The target, a DUF4248 domain-containing protein from Myroides: MIIYAIDVVELTGRSYKTALRILNEVRVFYAKPPRAFVSYREFAMYMGLDENEVLEFINGGKSEKK

The starting design, a 92-residue minibinder: SLIEFGKKLAEAEKEKKELVKELKEIEKKVENPFDKEVIREMIELIEPGPGSPNFDERLERILAKFPNLSKDVRRKLASIMDKFMFIVMELQ

Folding the sequences together gives this model.
Amino acid sequence: MIIYAIDVVELTGRSYKTALRILNEVRVFYAKPPRAFVSYREFAMYMGLDENEVLEFINGGKSEKK
Amino acid sequence: SLIEFGKKLAEAEKEKKELVKELKEIEKKVENPFDKEVIREMIELIEPGPGSPNFDERLERILAKFPNLSKDVRRKLASIMDKFMFIVMELQ
């Protein structure tokens, strides 16, 4: 599953610019091209987060209308 | 060089037009009025580009609406927004 900058904003509470920078840091760390898709696993590993918790947040932590 | 910078500007303009075309195609298929409005706001942000007045404020207003988008629409718009911001950052 691909993670986008808005997912990082919601996960971390950081600004959108910071989220873009973090994803660029992940690309550099894994020697990816500048515009490569970043997986949730790559992001979680780079940030020291649990992969399953990141995945669940992206899939189920988004606002459900209630 | 000026030649390479001009080439970057032309490619950025071409990429912007493709993103706007993609947004317009998504807008046609979407029925939810809120989703349609966010798509339209993104078109209005991208077409004039990052030098337009209040760009940062308008960008943040659009992003604040993302949690309320339909799930499928949100994923598509998030991808397009990241692509647009790559263009913006390359020109800085």

The site is mostly helical. The target offers Tyr4, Ala5, Ile6, Tyr16 and Leu20 for packing, along with acidic Asp7 and Glu10 and basic Lys17, Arg21, Arg27 and Arg35. The binder meets them mainly with helices 3 and 4.

All structures and outcomes here are a model's predictions, unverified by experiment. Each candidate makes changes to the binder and is compared with the parent sequence, the best design up to that point.

## Ala10 and Pro48

What happens with A10L in helix 1 and P48D in a loop? The modelled interaction is essentially unchanged, and the parent sequence stays. Neither position has a steady contact with the target before or after, which probably explains why extra bulk and charge are tolerated.

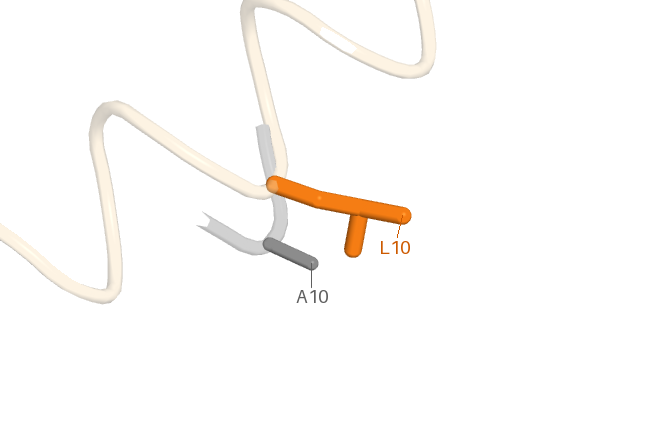
A10L, with the old side chain gray and the new one orange; target residues, blue in close-ups, are too distant to appear here. These views use one predicted model apiece and draw its polar contacts as dashes; the text goes by what most predictions agree on, which may be fewer bonds.

## Glu60 and Arg74

How do E60Q in helix 3 and R74S in helix 4 fare? Predicted binding stays about the same, and neither is kept. Glu60 only grazes the target's Tyr16, so it has little to lose. Serine, however, gives up Arg74's salt bridges to the target's Asp7 and Glu10. These appear dispensable, perhaps because water competes well for such charges.

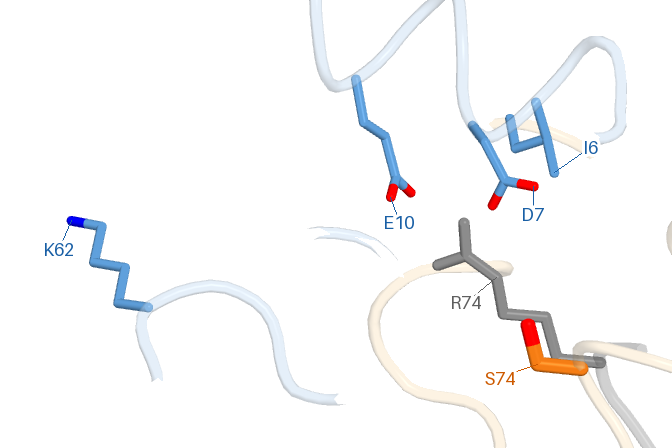
R74S beside the target's Ile6, Asp7 and Glu10.

## Asp82 and Ile87

What about D82M and I87E, both in helix 4? This candidate is predicted to bind far more weakly. In the parent sequence, Asp82 rests against the target's Tyr4 and hydrogen-bonds to Tyr16 and the backbone of Ala5, while Ile87 only brushes the target's Arg35. Methionine is poorly suited to those hydrogen bonds and is the likelier cause, but the candidate cannot be placed reliably on the target.

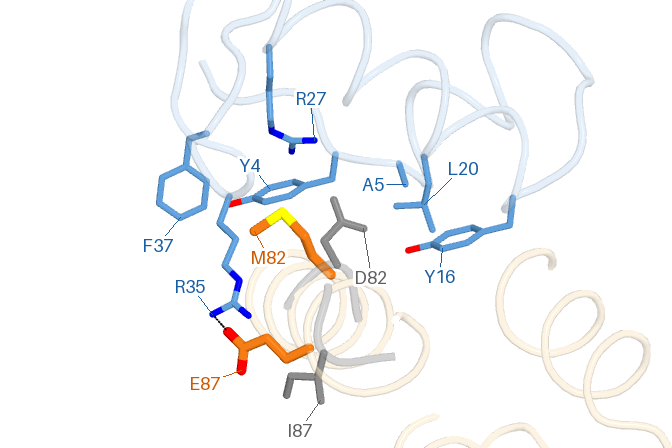
D82M and I87E with the target's Tyr4, Ala5, Tyr16 and Arg35.

## Leu59 and Asp82

Suppose D82M comes with L59I in helix 3? The modelled interaction gets much weaker, with no trustworthy arrangement of the complex. Leu59 lies against the target's Tyr16, and isoleucine preserves its size and hydrophobicity, though not its shape. Suspicion therefore grows around the shared change, D82M.

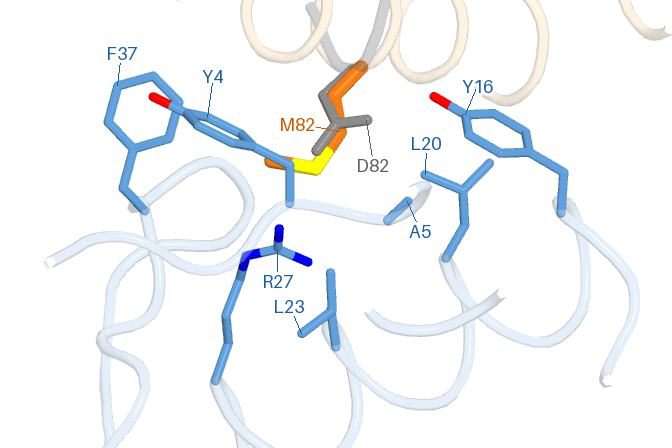
D82M among the target's Tyr4, Ala5, Tyr16 and Leu20.

## Met85 and Phe86

What follows from M85G and F86Q in helix 4? Predicted binding holds roughly level, and the parent sequence remains. Met85 covers the target's Tyr16 and Leu20, whereas glycine scarcely reaches Leu20. Phe86 leans on the target's Arg27 and Arg35; glutamine keeps the Arg35 contact and hydrogen-bonds to Asn24. That bond, with new backbone hydrogen bonds linking binder Met81 and Asp82 to the target's Tyr16, may offset the lost packing and the contacts that binder Lys71 and Arg75 also shed.

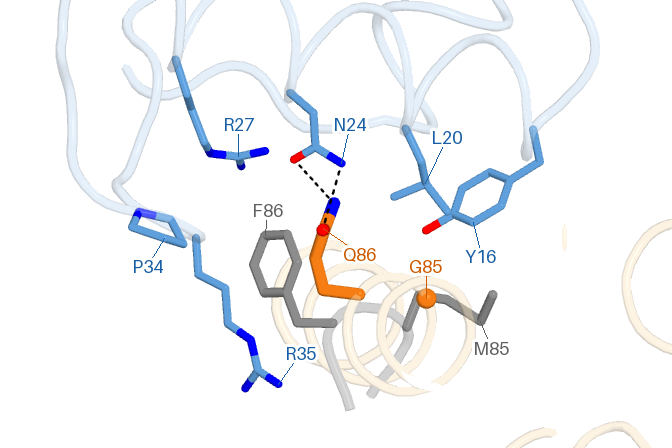
M85G and F86Q near the target's Tyr16, Leu20, Asn24 and Arg35.

## Asn68 and Arg75

Where do N68Q in helix 3 and R75W in helix 4 lead? The candidate is predicted to bind more weakly, and its position on the target is uncertain. Asn68 has no steady contact, but Arg75 lies on the target's Tyr4, hydrogen-bonds to the Ile2 backbone and pairs with Asp7. A rigid, neutral tryptophan may be a poor substitute for that flexible, charged chain.

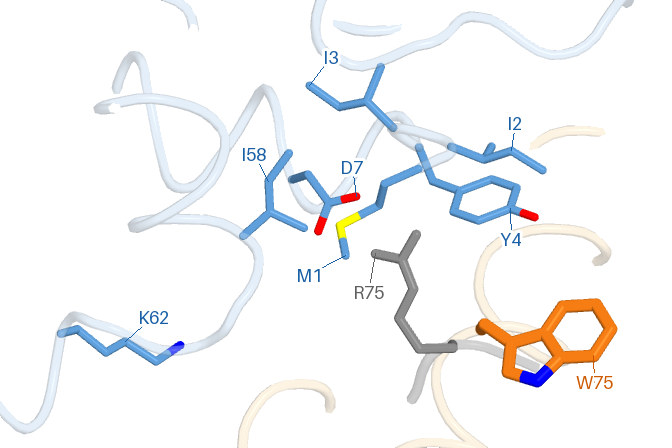
R75W beside the target's Ile2, Tyr4 and Asp7.

## Leu63 and Asp82

What should we expect of L63G in helix 3 with D82N? The modelled interaction weakens sharply, leaving no dependable structure. Glycine removes the side chain that nestles against the target's Ile6 and Tyr16, and it can loosen a helix. Asparagine keeps Asp82's shape but loses its charge. Either change could be responsible.

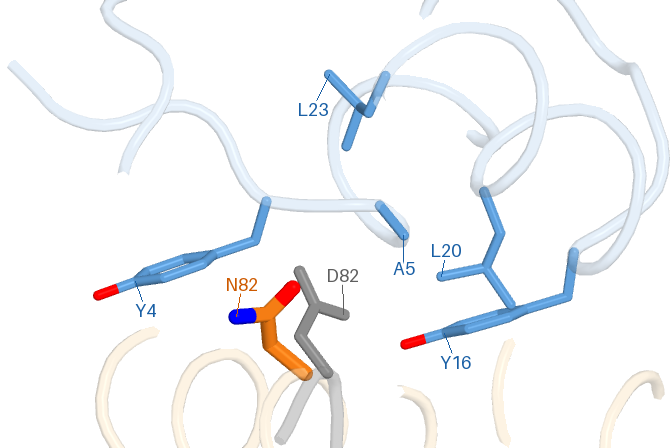
D82N with the target's Tyr4, Ala5 and Tyr16.

## Asp82 and Glu90

And if D82N is paired with E90Q in helix 4? Predicted binding is again far weaker, and the new contacts cannot be trusted. Both acids become amides, so Glu90's salt bridge to the target's Arg35 is no longer possible. The recurrence of D82N suggests that the target's Tyr16 and Ala5 backbone favor a charged hydrogen-bond acceptor, though this pair does not isolate it.

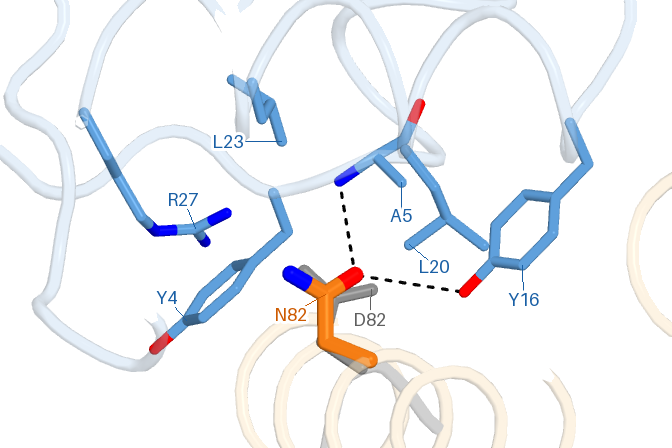
D82N amid the target's Ala5, Tyr16, Leu20 and Arg27.

## Arg75 and Phe86

How does helix 4 take R75L and F86W? The modelled interaction becomes far weaker, with no reliable placement. Leucine cannot reproduce Arg75's polar contacts, and tryptophan may crowd the target's Arg27 and Arg35. Since position 86 has already tolerated glutamine, losing the arginine is a plausible cause, although added bulk is a different test.

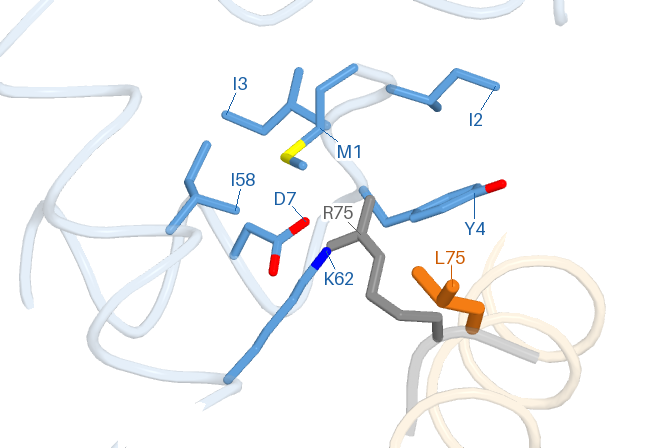
R75L near the target's Ile2, Tyr4 and Asp7.

## Glu15 and Leu63

What comes of E15P in helix 1 and L63Q in helix 3? This candidate is expected to bind much more weakly, and its docking is unresolved. Proline removes Glu15's salt bridge to the target's Arg35 and may disrupt the helix. Glutamine puts a polar group where Leu63 meets the target's Ile6 and Tyr16. Both could be costly.

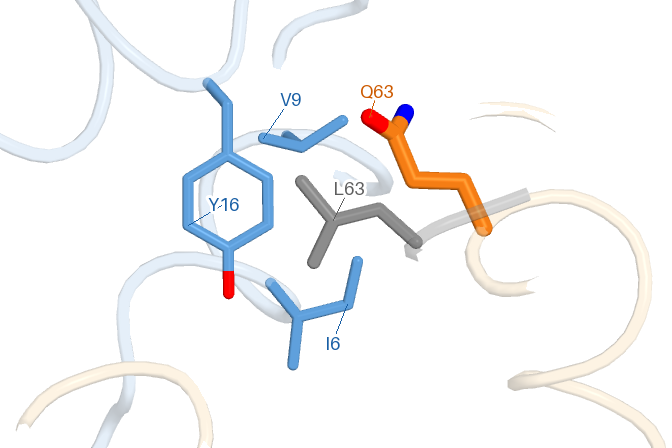
L63Q beside the target's Ile6, Val9 and Tyr16.

## Arg75 and Asp82

What do R75P and D82L do in helix 4? Predicted binding falls steeply, and no convincing complex emerges. Neither new side chain can supply the old hydrogen bonds to the target's Ile2, Ala5 and Tyr16, and proline may also distort the main binding helix. The starting design is still the parent sequence.

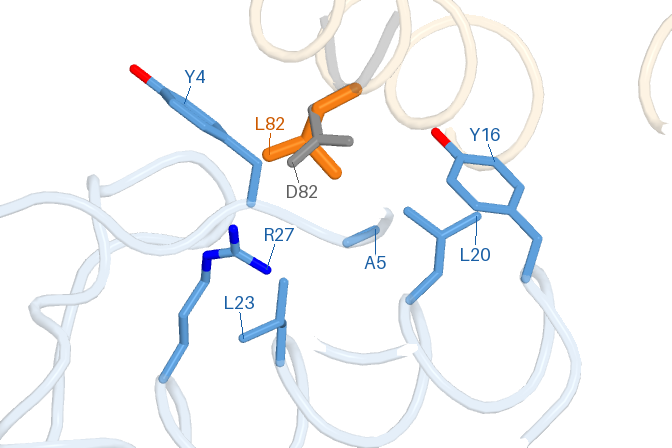
D82L laid onto the earlier design's pose, with the target's Tyr4, Ala5 and Tyr16.

## Pro67 and Ser79

What is the effect of P67S in helix 3 and S79N in helix 4? The modelled interaction gets stronger, and both changes enter the parent sequence. Position 67 still just skims the target's Glu10, and Asn79 sits against the target's Tyr4 as serine does. Binder Arg75 even loses its salt bridge to the target's Asp7. The contacts do not explain the gain, though removing proline may ease helix 3.

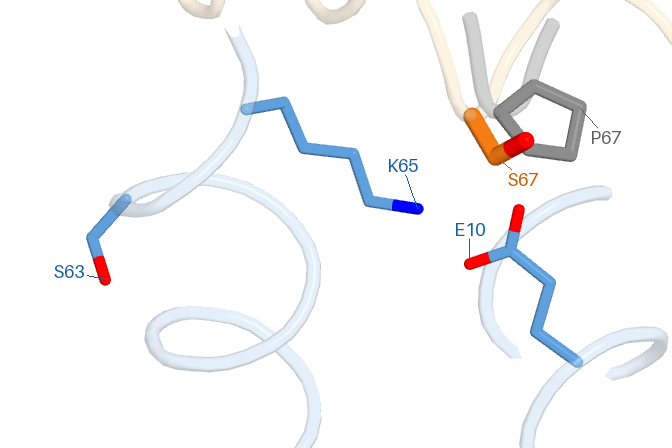
P67S near the target's Glu10, Ser63 and Lys65.

## Leu63 and Phe66

How about L63Y and F66V in helix 3? The candidate is predicted to bind far more weakly. Yet both positions still touch the target's Ile6, and Tyr63 keeps the contact with the target's Tyr16 while adding a hydrogen bond to it. These contacts leave the loss unexplained; enlarging one side chain and shrinking its neighbor may spoil the fit.

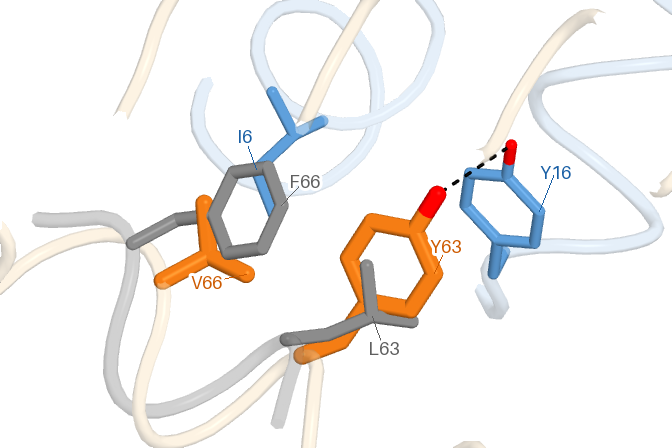
L63Y and F66V with the target's Ile6 and Tyr16.

## Phe66 and Asp82

What if F66L accompanies D82G? The modelled interaction is much weaker, and the binder has no assured position. Leucine replaces the ring that meets the target's Ile6. Glycine strips away the side chain of Asp82, which in this parent sequence lies against the target's Tyr4, Ala5 and Leu20 and hydrogen-bonds to Ala5 and Tyr16. The result matches every other candidate lacking that aspartate.

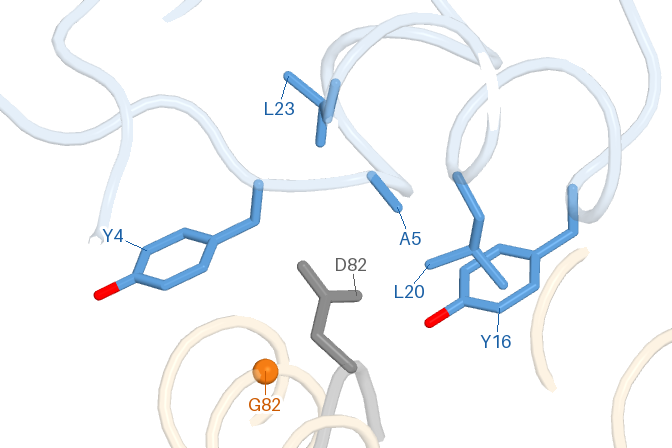
D82G among the target's Tyr4, Ala5, Tyr16 and Leu20.

## Arg75 and Asn79

Which way do R75I and N79L, in helix 4, move things? Predicted binding becomes far weaker. Leu79 keeps Asn79's contact with the target's Tyr4. Arg75 here rests on the target's Met1, while Ile75 only grazes Tyr4. Because this parent sequence already lacks Arg75's salt bridge, arginine's reach or general polarity may matter more than that pairing, though N79L could also contribute.

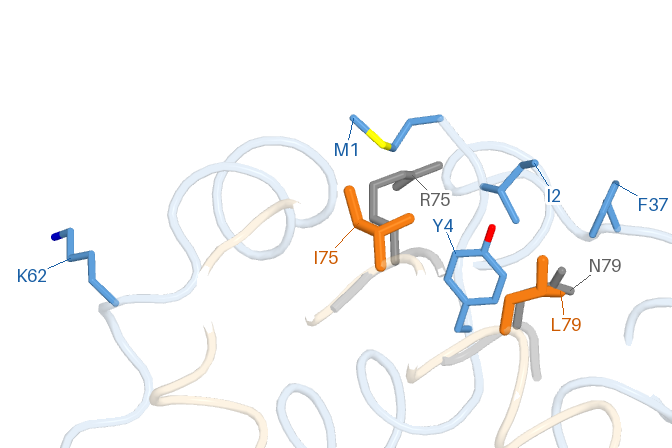
R75I and N79L beside the target's Met1, Tyr4 and Phe37.

## Asp56 and Lys83

What results from D56E in helix 3 and K83Q in helix 4? The candidate is predicted to bind more tightly and becomes the parent sequence. Asp56 by now hardly reaches the target's Lys17, and Glu56, Lys83 and Gln83 show no steady contacts, so there is no direct explanation. Removing a positive charge might help against a site rich in arginine.

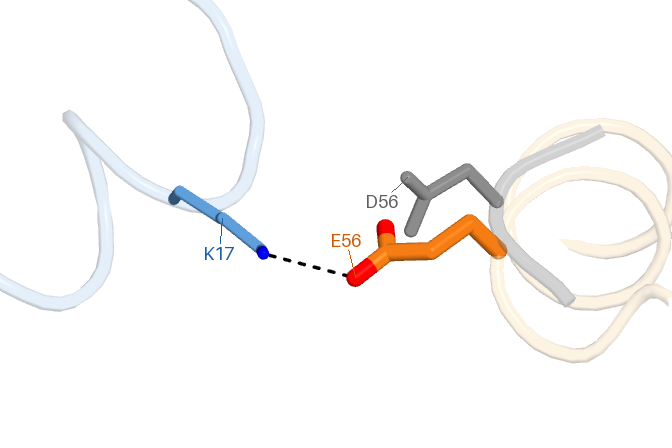
D56E with the target's Lys17.

## Phe86 and Ile87

How does the design respond to F86L and I87T in helix 4? The modelled interaction strengthens, and both changes are carried forward. Leu86 keeps phenylalanine's contact with the target's Arg35 and trades Arg27 for Leu20, a natural hydrophobic partner. Thr87 hydrogen-bonds to Arg35, which isoleucine only brushes. Either could help, and nearby packing shifts too: binder Asp82 gains the target's Leu20 and loses Tyr4, while binder Met85 leaves Leu20.

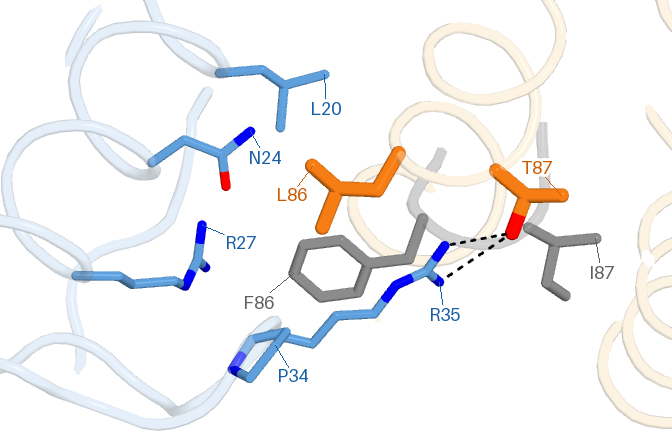
F86L and I87T near the target's Leu20, Arg27 and Arg35.

## Arg75 and Met85

What happens with R75F and M85L in helix 4? This candidate is predicted to bind much more weakly and is dropped. Leu85 retains methionine's contact with the target's Tyr16 and adds Leu20, but Phe75 makes only glancing contact with the target's Tyr4, where arginine packs. Binder Lys71 also loses its hydrogen bond to the target's Asn59, and backbone hydrogen bonds involving Tyr16 disappear. The earlier pattern points toward R75F without proving it.

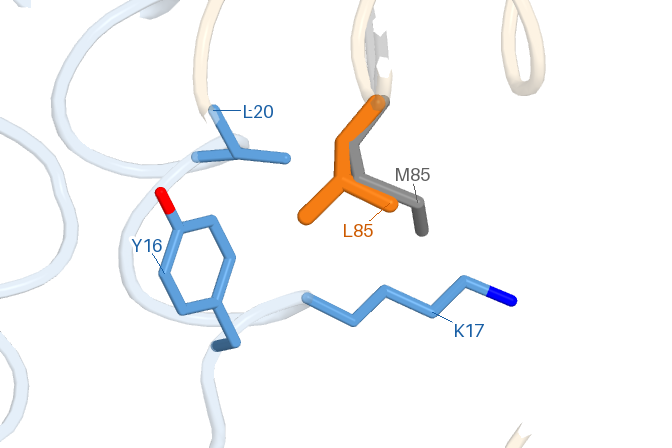
M85L beside the target's Tyr16, Lys17 and Leu20.

## The resulting design

The best design carries D56E, P67S, S79N, K83Q, F86L and I87T, and is predicted to bind far more tightly than the start. In its model, Glu56 does form a salt bridge with the target's Lys17, and Gln83 makes a backbone hydrogen bond with the target's Arg35.

Its sequence: SLIEFGKKLAEAEKEKKELVKELKEIEKKVENPFDKEVIREMIELIEPGPGSPNFEERLERILAKFSNLSKDVRRKLANIMDQFMLTVMELQ

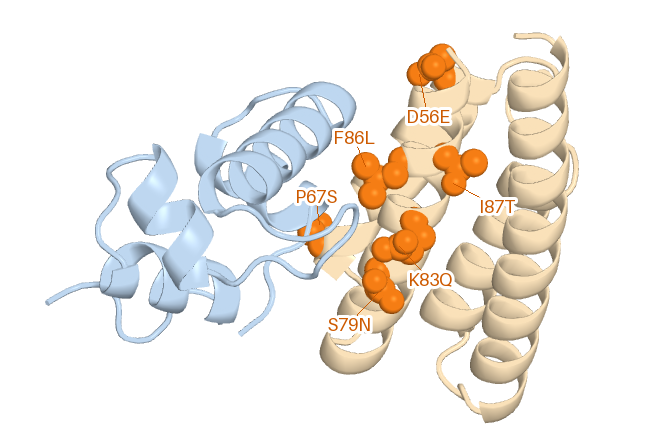
The whole final complex, with the target pale blue, the binder pale orange and side chains that differ from the start as orange spheres.

So what does this target want from a binder? Changes always come in pairs here, so individual roles are inferences. The predictions most consistently favor aspartate at 82, hydrogen-bonding to the target's Tyr16 and Ala5 backbone, and a long, flexible arginine at 75 beside the target's Tyr4. On helix 3, they favor keeping hydrophobic Leu63 and Phe66 over the target's Ile6 and Tyr16 patch.

They also favor leucine at 86 with a small hydrogen-bonding threonine at 87, facing the target's Leu20 and Arg35, and, for less clear reasons, binder Ser67 with Asn79 and Glu56 with Gln83. Binder positions 74 and 85 look more forgiving. The predictions argue against replacing Asp82, even with asparagine, against hydrophobic residues at 75, and against glycine or polar groups at 63, and they give no support to adding proline to the helices.